# Fitting a nanobody to the helices and loops of a carrier domain

A surface that mixes charged and nonpolar groups poses a chemical problem: a binder must cover the nonpolar patches without stranding a charge or crowding the backbone. The site on this carrier domain-containing protein from Bacillales was such a surface, with arginines and glutamates beside leucine, isoleucine and proline. All structures and binding effects described here were computed, not measured.

Target sequence: MEKLNNRAGQTILRQVIGVISEQLSQSVVLPEDNFIEIGGDSLAAMKIKTELEAQLSTIVSIESIMLAETIGEFANDLEERVQP

Starting nanobody: EVQLVESGGGVVQPGGSLRLSCAASGFTFREYFMYWYRQAAGIERELIASIPSPRYTSYVDSVKGRFTISRDNSENTMYLQMNSLRAEDTGLYYCAADFIGPRGDYGKIRIDYWGQGTLVTVSS

Folding the sequences together gives this model.
Amino acid sequence: MEKLNNRAGQTILRQVIGVISEQLSQSVVLPEDNFIEIGGDSLAAMKIKTELEAQLSTIVSIESIMLAETIGEFANDLEERVQP
Amino acid sequence: EVQLVESGGGVVQPGGSLRLSCAASGFTFREYFMYWYRQAAGIERELIASIPSPRYTSYVDSVKGRFTISRDNSENTMYLQMNSLRAEDTGLYYCAADFIGPRGDYGKIRIDYWGQGTLVTVSS
């Protein structure tokens, strides 16, 4: 069983992508995608924040989701806060 | 038919280098997290490196700084450059693919496809 924040397996990135895919109803979301360009908005960001906070027990800001250049950048910043 | 075919394994001396390739077919390569695993005799396969996309890589500590994972989505191929090889790097090296799309178990690695493996022997 892999731990929640396994950095080598990039489980935080996988979680972020999964939550974003679900909330935007996108079958594929890539680490290099920009959240706004793939159809994200502040309402979606609010829902994504709520879900990620529940899964990871950490604070996630709407701004961090909306302003990151890529989903991978957001996930990496989030992983640093969770502290593997 | 899905195929993952590893190549580039061989016998090298300690301190040597090898470059492994994993040629993929039968699926949309860019939509998969790609991984290298290795397996020494009598031990469970272990994850050693991951590459969800060309700019996003991660490694276990034991290979960090010595191994470099890369992928070329236009060629449907993943690579592992292995430098400063040690005896403990001996094993069967597998490529693996995990679909990036939603599955309801977001935080888990769930390998959809495995290659057959390529043998790396670091002698001495």

Numbering is sequential along each chain and follows no antibody scheme. Each design was built on and compared with the reference, the best design so far, which was initially the starting nanobody.

## CDR2 and CDR3 along the target helix

The swaps P52E and I100M together ranked far worse. In CDR2, P52 had rested on target Q10 and L13, while I100 in CDR3 had covered target I17, L30 and P31. No reliable binding arrangement emerged afterward. A new charge beside leucine may have been costly, but the swaps were not separated.

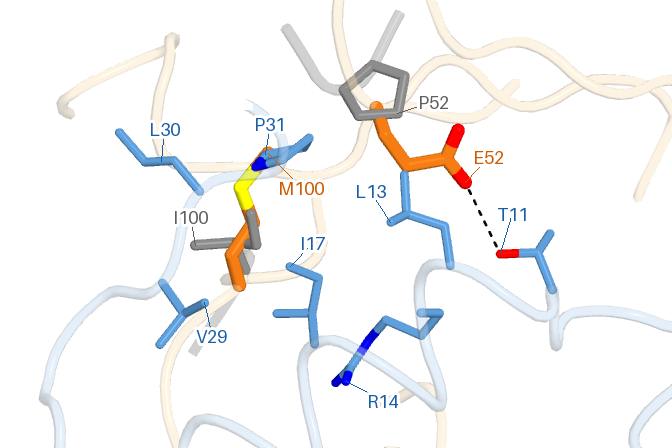
P52E and I100M near target L13, R14, I17 and P31, with old side chains in gray, new ones in orange and target residues in blue. The close-ups each come from a single predicted structure, whose polar contacts are dashed; the text goes by what most predictions agree on, which may be fewer bonds.

With Y106L and I109T, the modelled interaction got weaker. Binder Y106 had lain across target Q15, G18, V19 and E22, hydrogen-bonding to E22. Leucine only grazed that patch, and threonine loosened the contact with target G9. The smaller side chains probably left too much of the helix uncovered.

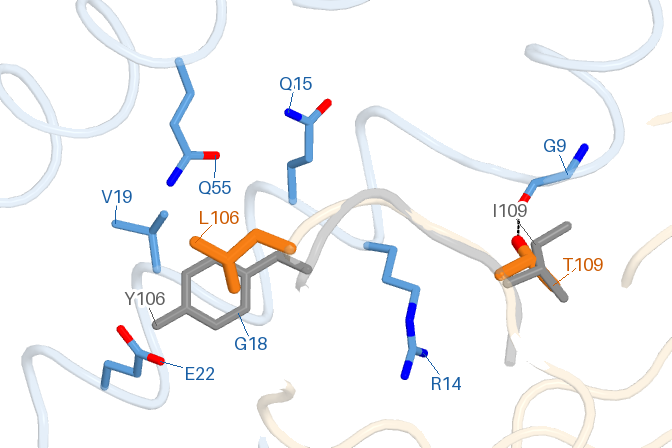
Y106L and I109T with target G9, Q15, G18, V19 and E22.

D105Q left predicted affinity about the same and was not kept. Neither side chain held a lasting contact with the target, which may explain why removing the charge mattered little.

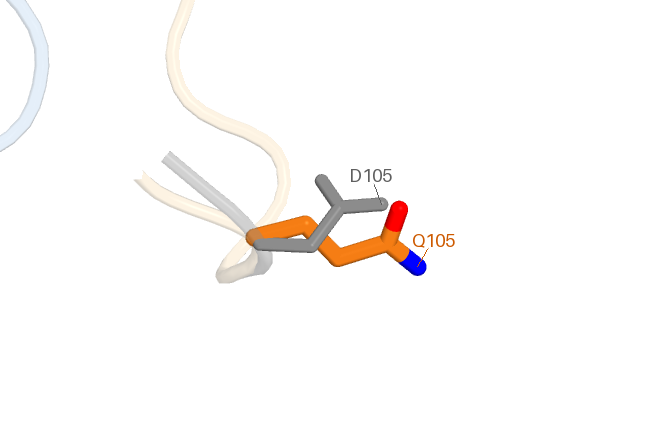
D105Q, with no target residue close enough to be drawn.

## Around the target's arginines

Pairing S58E with D98E made the modelled interaction stronger. Binder position 58 traded hydrogen bonds to the backbone of target R7 and A8 for a salt bridge with R7. Binder D98 had only brushed target R14, whereas glutamate, one carbon longer, formed a salt bridge with it. Either charge pair could have helped, and both swaps entered the reference.

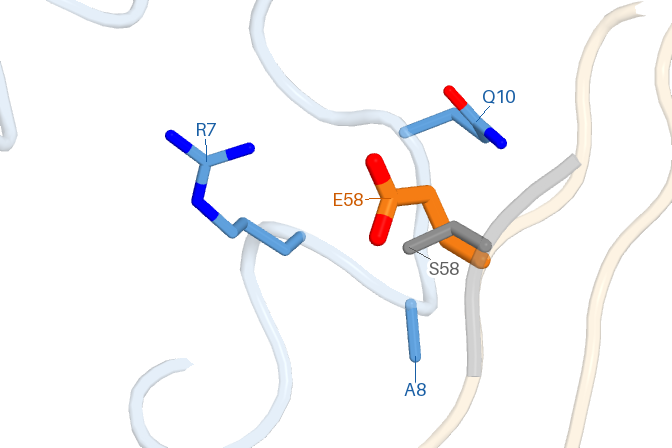
S58E beside target R7, A8 and Q10.

S50Y with K108Y was computed to be strongly unfavorable. Binder S50 had hydrogen-bonded to target Q10 and the A8 backbone, but tyrosine bonded only to the Q10 backbone, and binder E58 lost its salt bridge. Position 108 kept its backbone hydrogen bond to target R14, so crowding at position 50 seemed the likelier cause.

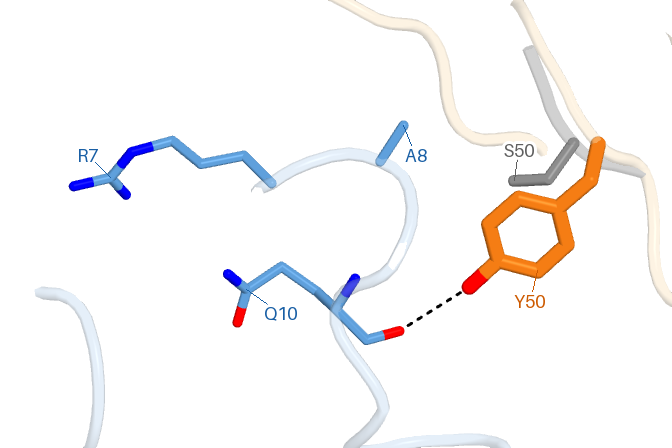
S50Y beside target R7, A8 and Q10.

The design carrying E98D and K108N ranked worse. Aspartate still formed a salt bridge with target R14 here, but the binder backbone at 106 and 108 lost its hydrogen bonds to that arginine. This suggested that the loop's fit around R14 mattered beyond simple charge pairing.

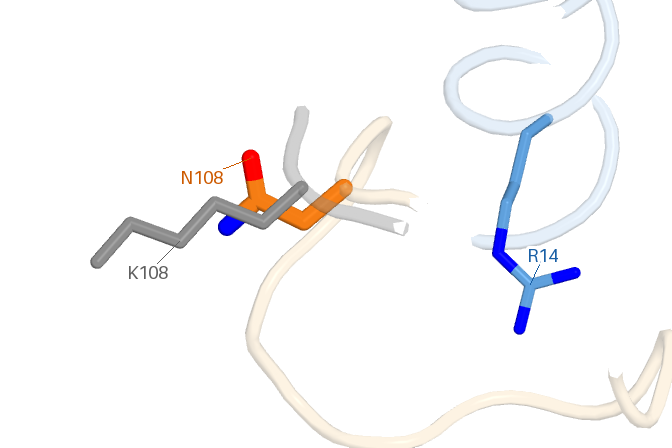
K108N beside target R14.

Predicted affinity was far lower after I100N and Y106W. Asparagine hydrogen-bonded to the backbone of target V29 but gave up isoleucine's packing against R14 and I17. Tryptophan stayed on the helix without tyrosine's hydrogen bonds to target G18 and E22. Both losses may have contributed, along with looser contacts elsewhere.

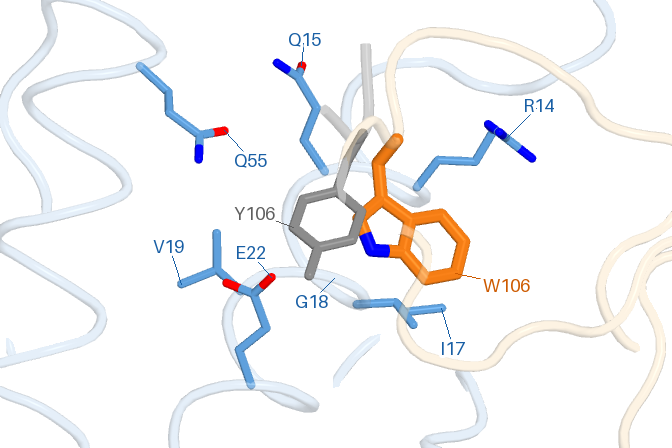
Y106W among target R14, Q15, G18 and E22.

## CDR2 against the target's loops

Y56F ranked about level with the reference and was not adopted. The ring still lay against target P31 and G72, although the hydrogen bond to T70 vanished with the hydroxyl. Binder E58 also lost its salt bridge to target R7, so neither polar contact appeared essential.

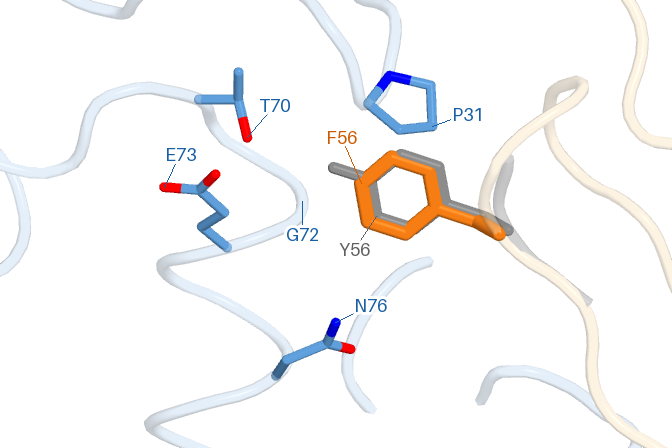
Y56F with target P31, T70 and G72.

S50R alone made the nanobody far less likely to bind, by the model. Serine had fitted against target A8 and Q10, whereas the arginine version could not be placed with confidence. Together with the tyrosine result, this pointed to a space too tight for large side chains.

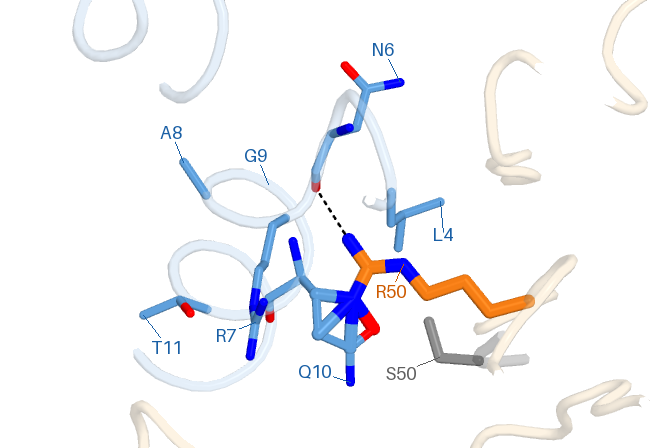
S50R near target R7, A8, G9 and Q10.

Combining P52Q and S53W also ranked far worse. Proline had contacted target Q10 and L13, while serine had touched target P31 and hydrogen-bonded to E32. Added bulk or the loss of proline's rigidity might have disturbed CDR2, but there was no trustworthy complex to inspect.

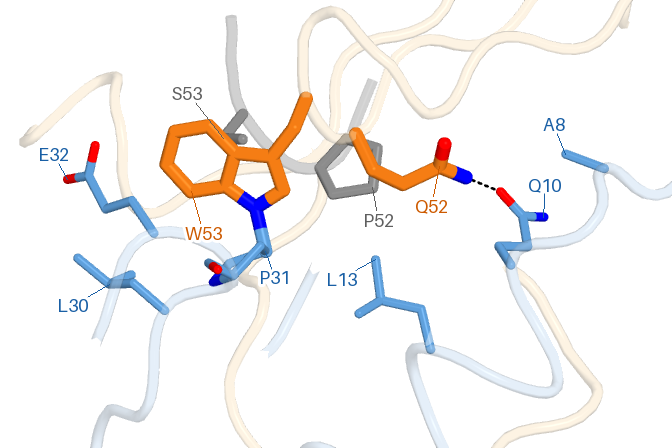
P52Q and S53W near target Q10, L13, P31 and E32.

On its own, S53R sharply lowered predicted affinity. Arginine might seem a natural partner for target E32, the serine's hydrogen-bond acceptor, yet no convincing bound structure resulted. Size probably counted for more than charge at this position.

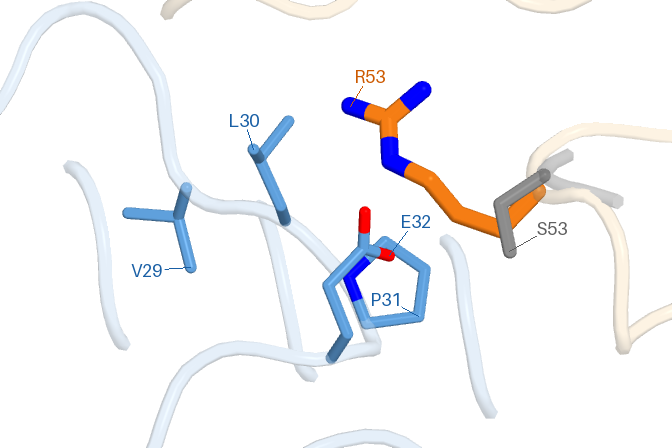
S53R beside target V29, L30, P31 and E32.

## CDR3 around target R14

E98D together with Y106E weakened the modelled interaction. The salt bridge to target R14 survived, but binder E106 merely skimmed target Q15, and backbone hydrogen bonds to R14 disappeared. Glutamate lacked the ring's broad surface and may also have been repelled by target E22.

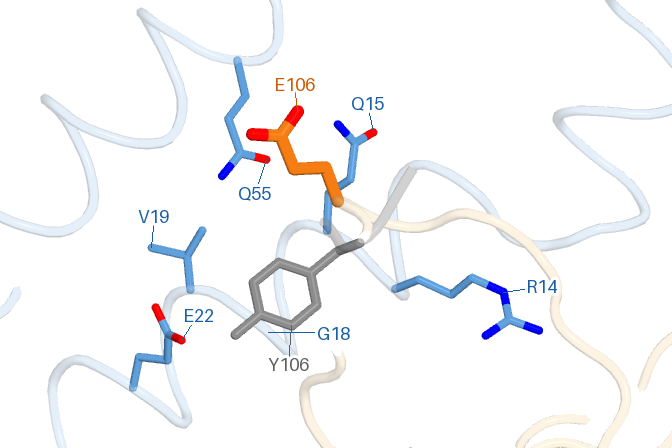
Y106E with target R14, Q15, G18 and E22.

G107A was computed to be roughly neutral, so glycine stayed. Both residues made only glancing contact with target T11 and Q15, and the added methyl apparently found little to do.

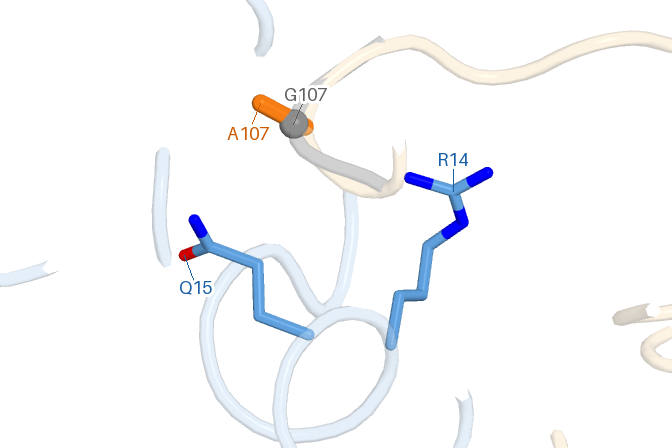
G107A near target R14 and Q15.

I109P raised predicted affinity and joined the reference. Proline kept isoleucine's contact with target G9 but not with R14. The backbone hydrogen bond to R14 moved from binder Y106 to G107, and Y106 lost some contacts along the helix. Proline may have stiffened the loop in a useful shape, since the contacts alone did not explain the gain.

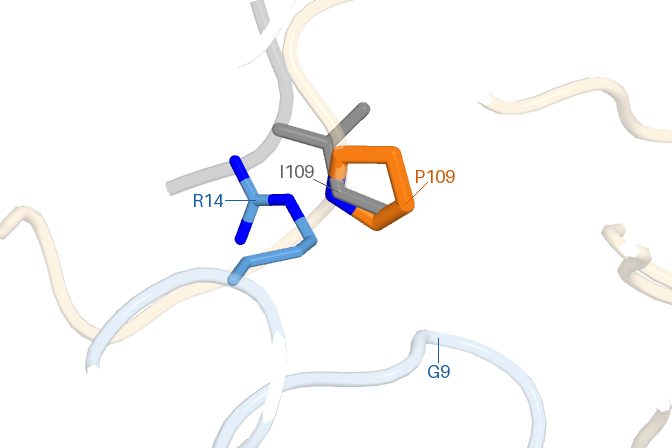
I109P beside target G9 and R14.

Swapping in F99H and D105N made no clear difference to the ranking, and neither was retained. Histidine largely lost phenylalanine's contact with target V28. Meanwhile, asparagine settled against target R14, and binder Y106 gained a hydrogen bond to target Q55. The loss and gains may have cancelled.

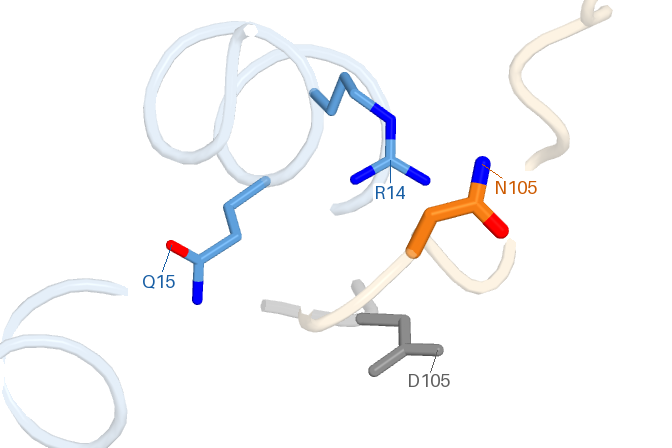
D105N near target R14 and Q15.

The design with I100V and D105Q ranked better and became the reference. Valine preserved the packing against target R14 and I17, glutamine leaned on R14 where aspartate had been idle, and binder Y106 hydrogen-bonded to target Q55. D105Q had been neutral in the starting nanobody, so the gain could have come from valine, from glutamine in an altered loop, or from both.

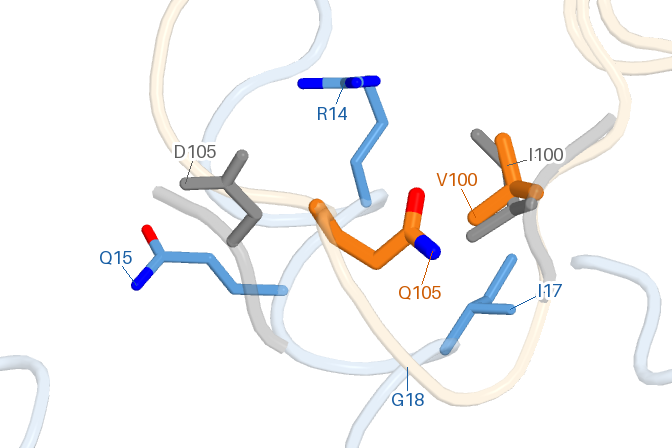
I100V and D105Q with target R14, Q15, I17 and G18.

## CDR1 alongside CDR3

E31K plus E98D made the modelled interaction far weaker. Position 31 still touched target V28, and position 98 still paired with target R14. However, binder residues 98 and 105 no longer packed against that arginine, and binder Y106 lost its hydrogen bond to target Q55. Every design containing E98D had ranked worse, though none isolated it, and the charge reversal at 31 may have added to the cost.

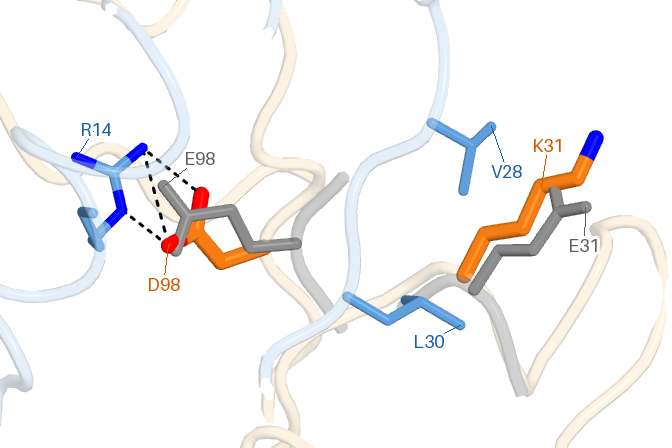
E31K and E98D with target R14, V28 and L30.

After F33Y and K108I, binding was far less likely by the model. Binder F33 had nestled among target Q10, L13, R14, I17 and P31, but tyrosine retained only R14. Binder I108 touched target K3, and binder P109 left target G9. The added hydroxyl may have been unwelcome in a largely nonpolar hollow, although K108I could also have shifted the fit.

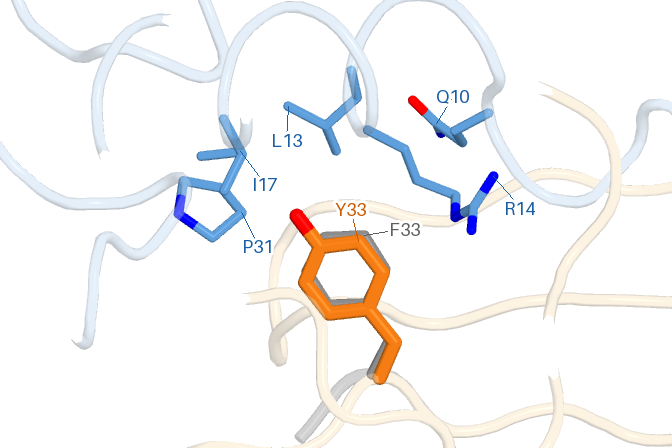
F33Y among target Q10, L13, R14, I17 and P31.

## The whole interface

The best design carried S58E, D98E, I100V, D105Q and I109P. It ranked far better than the start, and its interface was predicted with confidence.

Final nanobody: EVQLVESGGGVVQPGGSLRLSCAASGFTFREYFMYWYRQAAGIERELIASIPSPRYTEYVDSVKGRFTISRDNSENTMYLQMNSLRAEDTGLYYCAAEFVGPRGQYGKPRIDYWGQGTLVTVSS

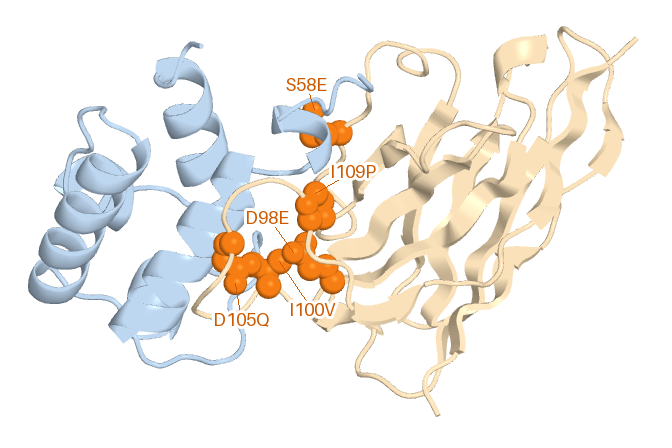
The final complex, with the target in pale blue, the binder in pale orange and side chains that differ from the start as orange spheres.

The predictions favored a binder that surrounded target R14, using glutamate at 98 for charge pairing, a compact nonpolar residue at 100, glutamine at 105 and the backbone at 107, with proline nearby at 109. They also favored phenylalanine at 33 over target L13 and I17, tyrosine at 106 by target Q15 and Q55, and proline at 52 against target Q10 and L13. Small hydrogen-bonding serines suited binder positions 50 and 53. Glutamate at 58 fitted beside target R7, and either tyrosine or phenylalanine served at 56.

The clearest thing to avoid, by the model, was bulk at binder positions 50 and 53. Shortening the acid at 98, making 100 polar, and replacing binder F33, P52, Y106 or K108 also looked unfavorable, though those lessons rested on paired swaps.